# Binder variants against the Shimia Rut operon repressor

The target is the Rut operon repressor from Shimia.

Target sequence: MPNKKDDILAAAMVVFREEGLKGARMERIAQEAQVSKRTLYKYFDSKEALFEAISANVVEILSDMEIPQFDQTQAVAPQLTEALRIYINQTLREDFLNGSRVILAEFMRNPEAAKRFNDAYLGVDATISRFIAQAAEAGLLNIDDIEGATSLLLALYKSSLLMPRILNNVGARGSGDIERLIEESVQVFLNRYMSKGTQVMADR

Starting binder sequence: MSLEEAEKRFKKQLKKLFKIAKKVVDEEAEENGDFSEEALMQALDAAYAFWKFFGGSDPELFEEVLKEFLEENS

All structures here are computed, and each binding outcome is a prediction drawn from them, not a measurement.

## Helix contacts and the loop after helix 2

The first variant is F10Q+A46P+F50Y. In the starting binder, F10 in helix 1 rests on target A155 and S159. In helix 2, A46 meets target F107 and P111, and F50 lies against target L104, F107, M163 and I166. All told, the variant is predicted to bind more weakly, and the start remains the running best. No reliable complex emerges. Proline may disrupt helix 2, and both phenylalanine replacements add polar groups at contact sites, but their effects cannot be separated.

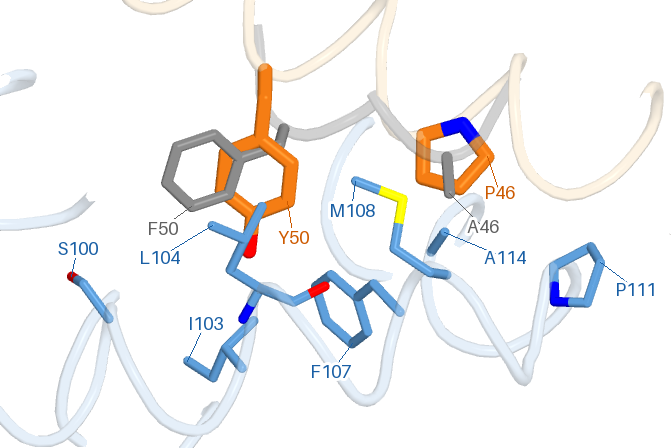
F50Y and A46P near target L104, F107 and P111, with old side chains gray, new ones orange and target residues blue. These views use one predicted model apiece and draw its polar contacts as dashes; only those that persist from model to model count as bonds in the text.

R9A shortens a helix 1 arginine that leans on target L156. Introducing it leaves the predicted affinity about the same, and it is set aside. A9 only grazes target S159, suggesting that the long, charged side chain contributes little net benefit here.

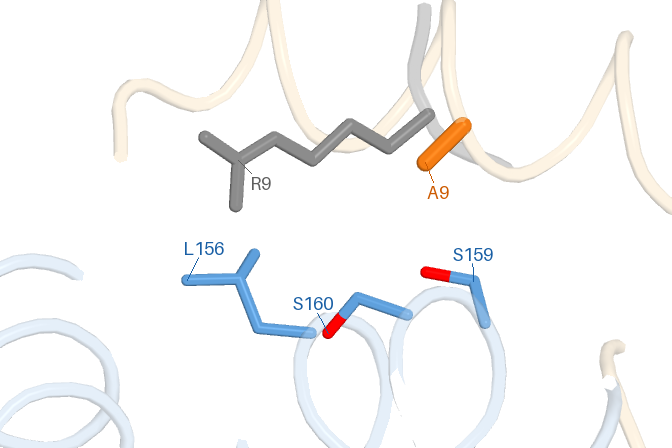
R9A with target L156, S159 and S160.

G56P alters the loop after helix 2, where the glycine brushes target K158. As a result, a large gain in affinity is predicted, and this variant becomes the running best. P56 sits against target K158. Elsewhere, binder R9 reaches target S159, V24 meets target R109, and the M1 backbone hydrogen-bonds to target E184, while binder F10 and I20 lose contacts. Proline probably helps by stiffening the loop and offering a nonpolar ring to the lysine's hydrocarbon stem.

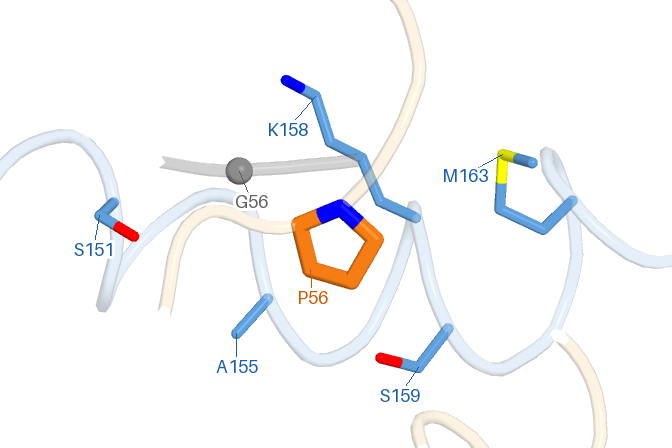
G56P with target A155, K158 and S159.

G55W replaces the neighboring glycine, whose backbone hydrogen-bonds to target K158. Its computed effect on binding is strongly unfavorable, so it is discarded. W55 lies against target S151 and A155, but the hydrogen bond is gone, as are the contacts of binder A46 with target P111 and binder F50 with target I103. The loop may need glycine's small size or backbone freedom to seat helix 2 properly.

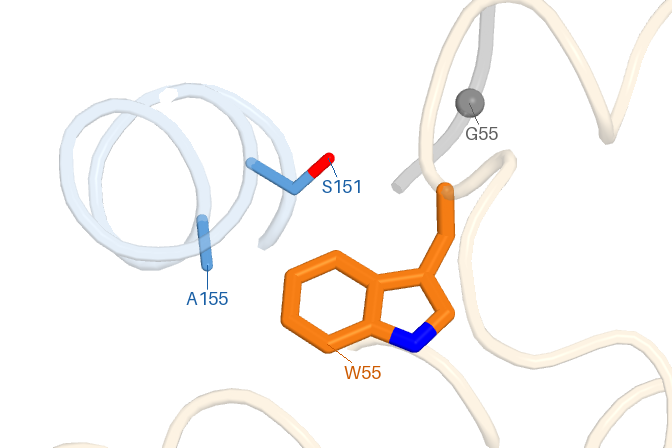
G55W near target S151 and A155, with the old binder laid onto the new pose.

## The interface rim and the target 158–168 stretch

E27Y+A47Y+K52Y places three tyrosines at the rim. Binder E27 forms a salt bridge with target R109, A47 skims target M108, and K52 lightly touches target N118 and L122. Should the binder carry all three, its affinity is expected to fall sharply, and they are not kept. The model finds no dependable placement for the binder. Crowding by the rings is plausible, though no single one can be blamed.

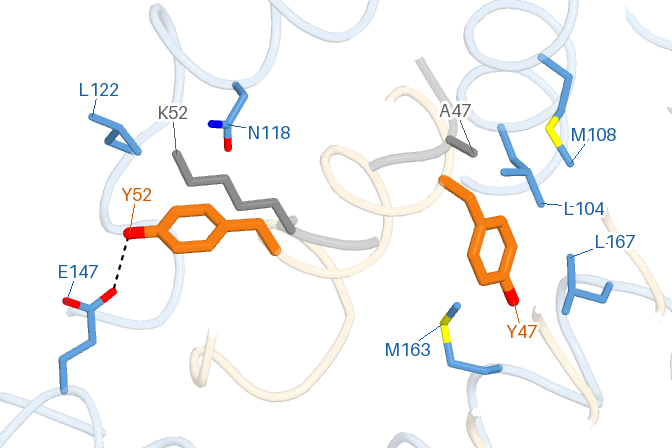
A47Y and K52Y near target M108, N118 and L122.

R9A is now made in the binder containing P56, where R9 lies against target S159 and S160. Judged against the running best, it confers improved predicted binding and is carried forward. A9 keeps both serine contacts, and binder P56 gains one with target S159. Alanine favors a helix and may let the surfaces settle closer. Since the same replacement was neutral earlier, its benefit appears to depend on the arrangement that accompanies P56.

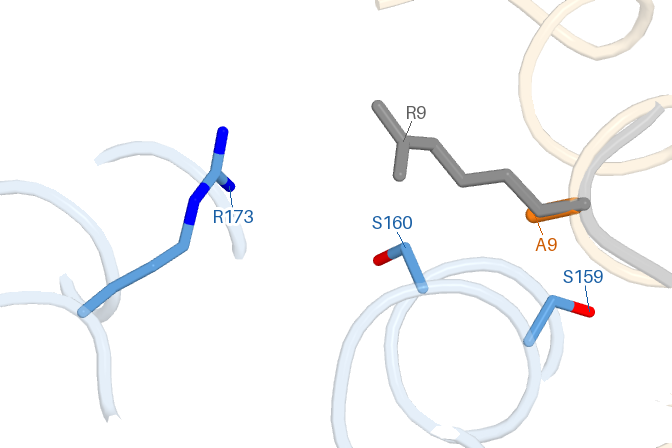
R9A with target S159, S160 and R173.

In L17A+V24L+P56A, the original binder residues touch three sites: L17 meets target L167, V24 meets target M108 and R109, and P56 meets target K158 and S159. Overall, the variant is predicted to bind far more weakly and is dropped. Its docking is uncertain. Losing the proline that helped earlier is a reasonable suspect, but the smaller side chain at 17 or the larger one at 24 could also contribute.

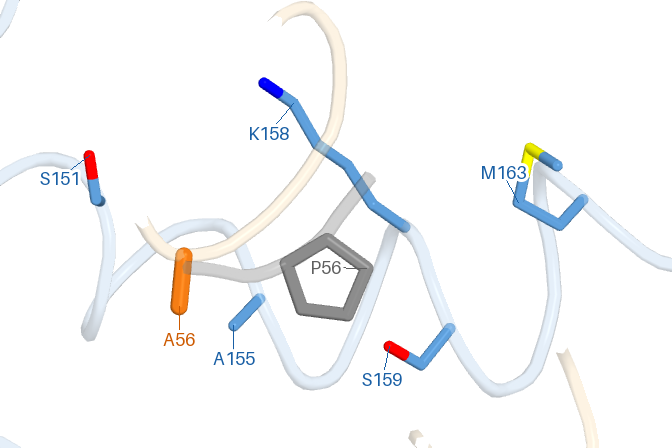
P56A near target K158 and S159.

K16E+A46G+S57G changes both helices and the loop. Binder K16 lies along target L167 and N168 and hydrogen-bonds to the latter, A46 rests on target F107 and P111, and S57 grazes target S151. Introducing the set lowers predicted affinity, so the running best stands. E16 and G57 make no lasting contact, G46 retains only faint ones, and binder L17 leaves target L167. Glutamate may suit that leucine poorly, while glycine removes a packing methyl group and can loosen helix 2.

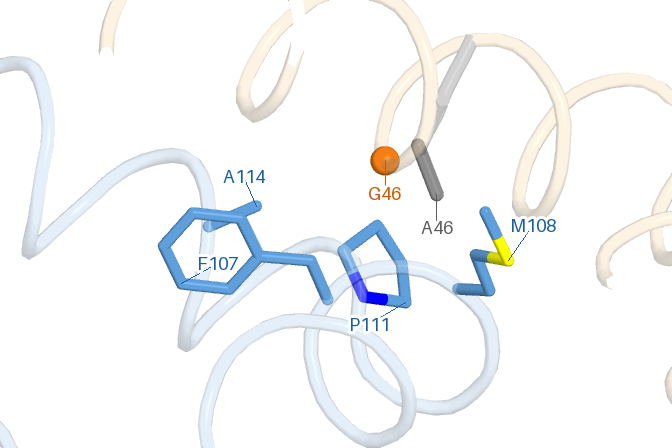
A46G with target F107, M108, P111 and A114.

E27D shortens the helix 1 side chain that pairs with target R109. As a result, essentially no affinity is gained or lost in the prediction, and E27 is retained. D27 has no persistent target contact. The salt bridge therefore seems dispensable, as is common for charge pairs exposed to water.

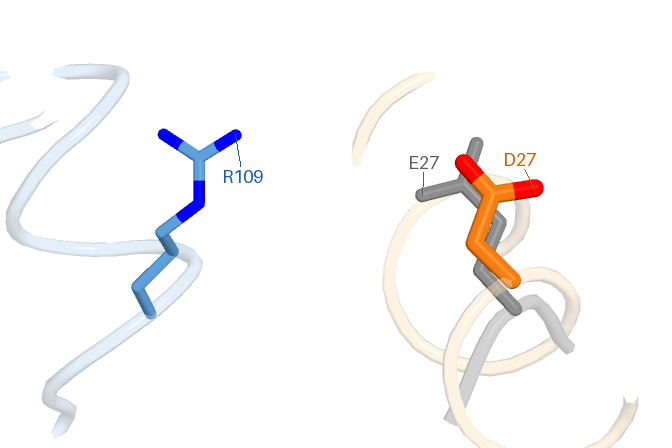
E27D with target R109.

## The helix 2 face and the adjoining helix 1 contacts

E28D+F50A+W51L includes two aromatic positions. Binder F50 nestles among target I103, L104, F107, M163 and I166, W51 lies on target M163, and E28 just reaches target R109. The modelled effect on binding is strongly unfavorable, and none of these replacements is adopted. No convincing bound arrangement is found. Shrinking two adjacent aromatics with nothing to fill their space probably leaves the hydrophobic patch poorly covered, although neither change is tested alone.

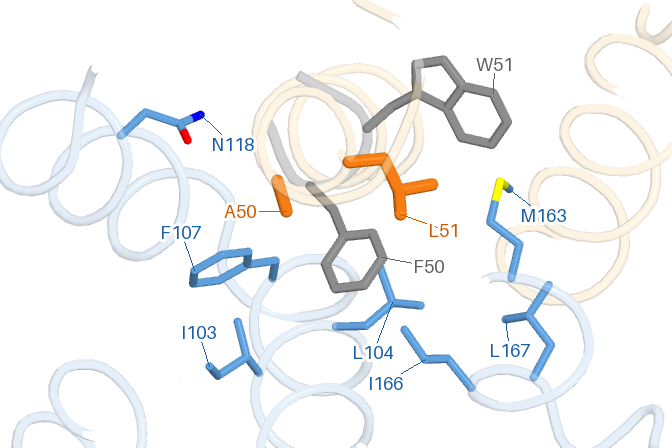
F50A and W51L near target I103, L104, F107, M163 and I166.

F53Y adds a hydroxyl to a helix 2 ring that contacts target L62, F117, Y121 and L122. Should the binder carry it, a steep fall in affinity is expected, so F53 stays. Y53 hydrogen-bonds to the backbone of target N118 and L122 but no longer reaches target L62. Binder A49 also loses its backbone hydrogen bond to target N118, and binder K52 leaves target L122. The hydroxyl likely draws the ring out of its hydrophobic seat, at a cost the new bonds do not repay.

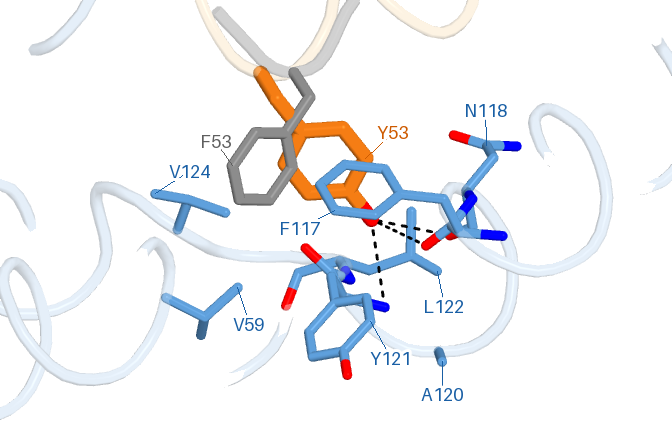
F53Y with target F117, N118, Y121, L122 and V124.

Q13N+K16V+A46S replaces binder Q13, which lies on target M163 and P164, K16, which contacts target L167 and N168, and A46, which sits against target F107 and P111. Compared with the running best, it confers no clear change in predicted binding and is not retained. N13 keeps its packing and hydrogen-bonds to target N169 and the S159 backbone. V16 meets target L167 and N169, and S46 hydrogen-bonds to the target F107 backbone. These gains may be offset by lost contacts with target N168, P111 and S160.

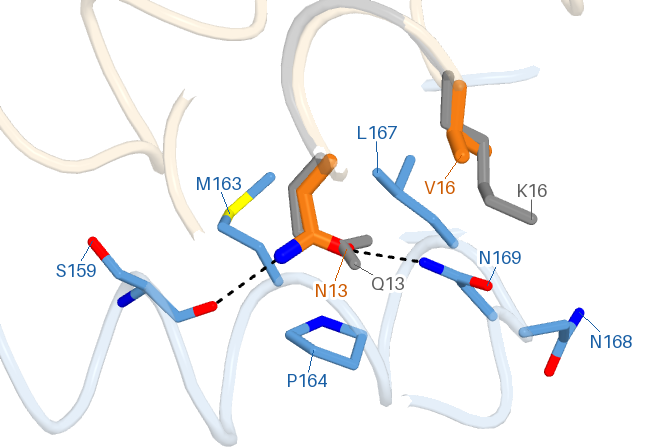
Q13N and K16V with target S159, M163, P164, L167 and N169.

A46P on its own replaces the helix 2 alanine facing target F107 and P111. The variant is predicted to bind much more weakly and is discarded. The complex cannot be modelled with confidence. Proline lacks the amide hydrogen needed within a helix and probably distorts the segment carrying binder F50, F53 and F54. This replacement could by itself account for the loss seen with F10Q+A46P+F50Y.

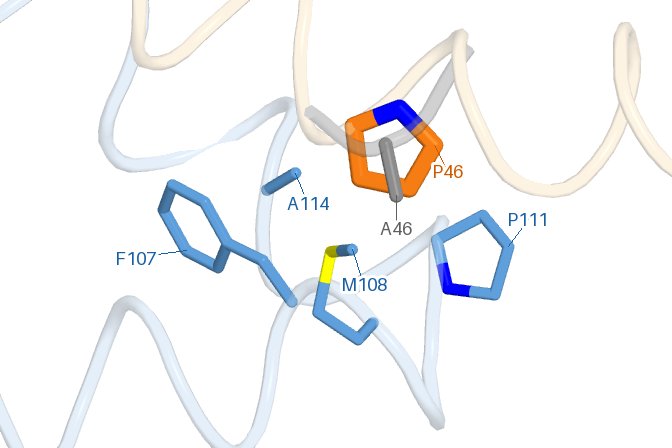
A46P near target F107, M108, P111 and A114.

L3M+F53S+P56V spans the interface. Binder L3 touches target V188, F53 sits among target L62, F117, Y121 and L122, and P56 rests on target K158 and S159. Introducing these replacements greatly lowers predicted affinity, leaving the running best unchanged. No well-defined binding mode results. Serine cannot fill the space of an aromatic ring and valine lacks proline's backbone constraint, so either could be responsible. The role of L3M is unresolved.

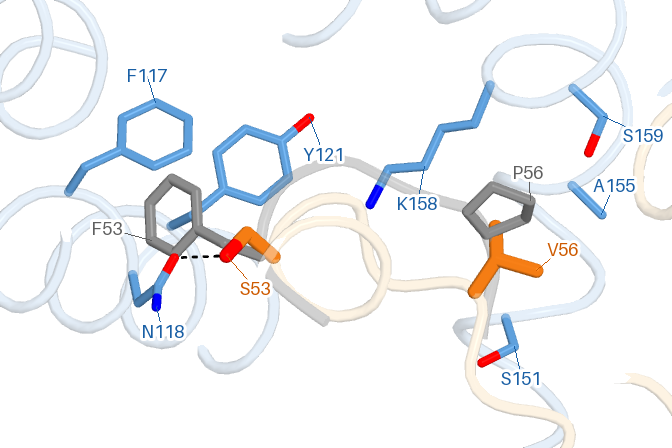
F53S and P56V near target F117, Y121, K158 and S159.

E27W+A46W+F50V redistributes bulk. Binder E27 pairs with target R109, A46 meets target F107 and P111, and F50 covers target I103, L104, F107, M163 and I166. The outcome is little net change in computed affinity, and the set is not carried forward. The binder shifts position, with W27 making no stable contact and V50 only skimming target L104 and M163. W46, however, lies against target F107, M108 and L167 and hydrogen-bonds to the L104 backbone. It may supply the hydrophobic coverage given up one turn away.

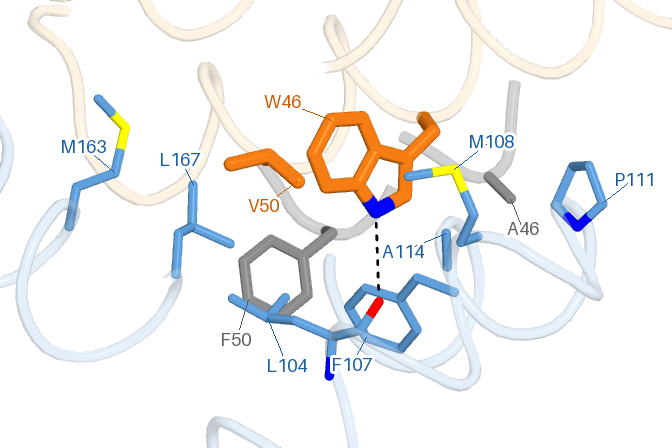
F50V and A46W with target L104, F107, M108, M163 and L167.

K16V+V24A+E28I lies entirely in helix 1. Binder K16 contacts target L167 and hydrogen-bonds to N168, V24 rests on target M108 and R109, and E28 brushes target R109. The predicted effect on binding is favorable, and this variant becomes the running best. V16 lies against target L167 and N169, A24 grazes target M108, and I28 has no sustained contact. Binder E5 gains a salt bridge with target R173, K12 a hydrogen bond to the target V170 backbone, and Q13 one to target N169, while F50 loses target M163. Helix 1 may now fit the target loop better. K16V also appeared in a neutral variant, however, so it cannot take the credit alone.

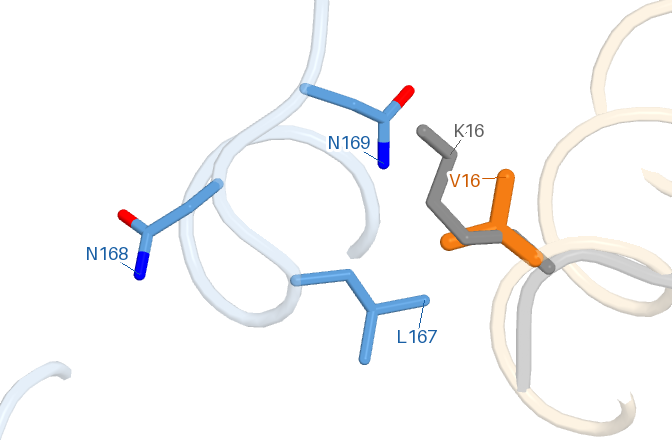
K16V with target L167, N168 and N169.

## The assembled interface

The best design overall carries R9A+K16V+V24A+E28I+G56P. It is predicted to bind far better than the start, with a confidently modelled interface.

Final binder sequence: MSLEEAEKAFKKQLKVLFKIAKKAVDEIAEENGDFSEEALMQALDAAYAFWKFFGPSDPELFEEVLKEFLEENS

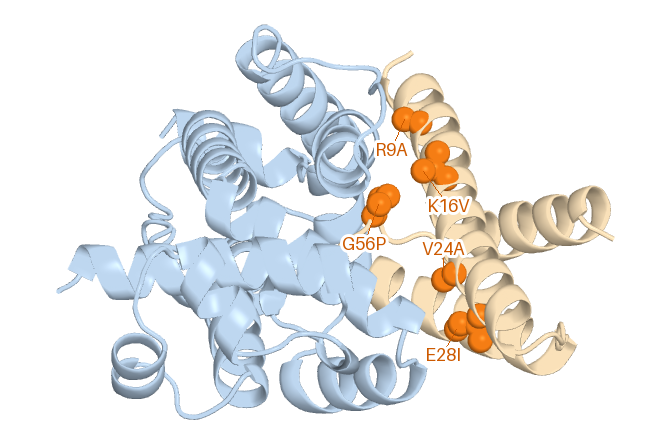
The whole final complex, with the target pale blue, the binder pale orange and side chains that differ from the start as orange spheres.

The predictions favor an intact helix 2 presenting nonpolar bulk. Binder F53 fits target L62, F117, Y121, L122 and V124, where even an added hydroxyl is poorly tolerated. Binder F50 covers target I103, L104, F107 and I166, flanked by W51 on target M163 and the untested F54 on target V58, F96, S100 and I103. Alanine suits binder position 46, although serine, or tryptophan alongside a smaller residue 50, is tolerated in combination.

In the binder loop, the predictions favor glycine at 55 and proline at 56, both engaging target K158. With that proline present, helix 1 benefits from alanine at 9 against target S159 and S160. Nonpolar binder residues 16 and 17 cover target L167, and polar residues 5, 12 and 13 reach the target loop from N169 to R173, though their individual contributions are not established. The salt bridge to target R109 appears optional.

The changes to avoid, on these predictions, are proline at binder position 46, tryptophan at 55, tyrosine at 53, and combinations that strip aromatic bulk without replacing it. Added hydrogen bonds do not appear to make up for disturbed hydrophobic packing.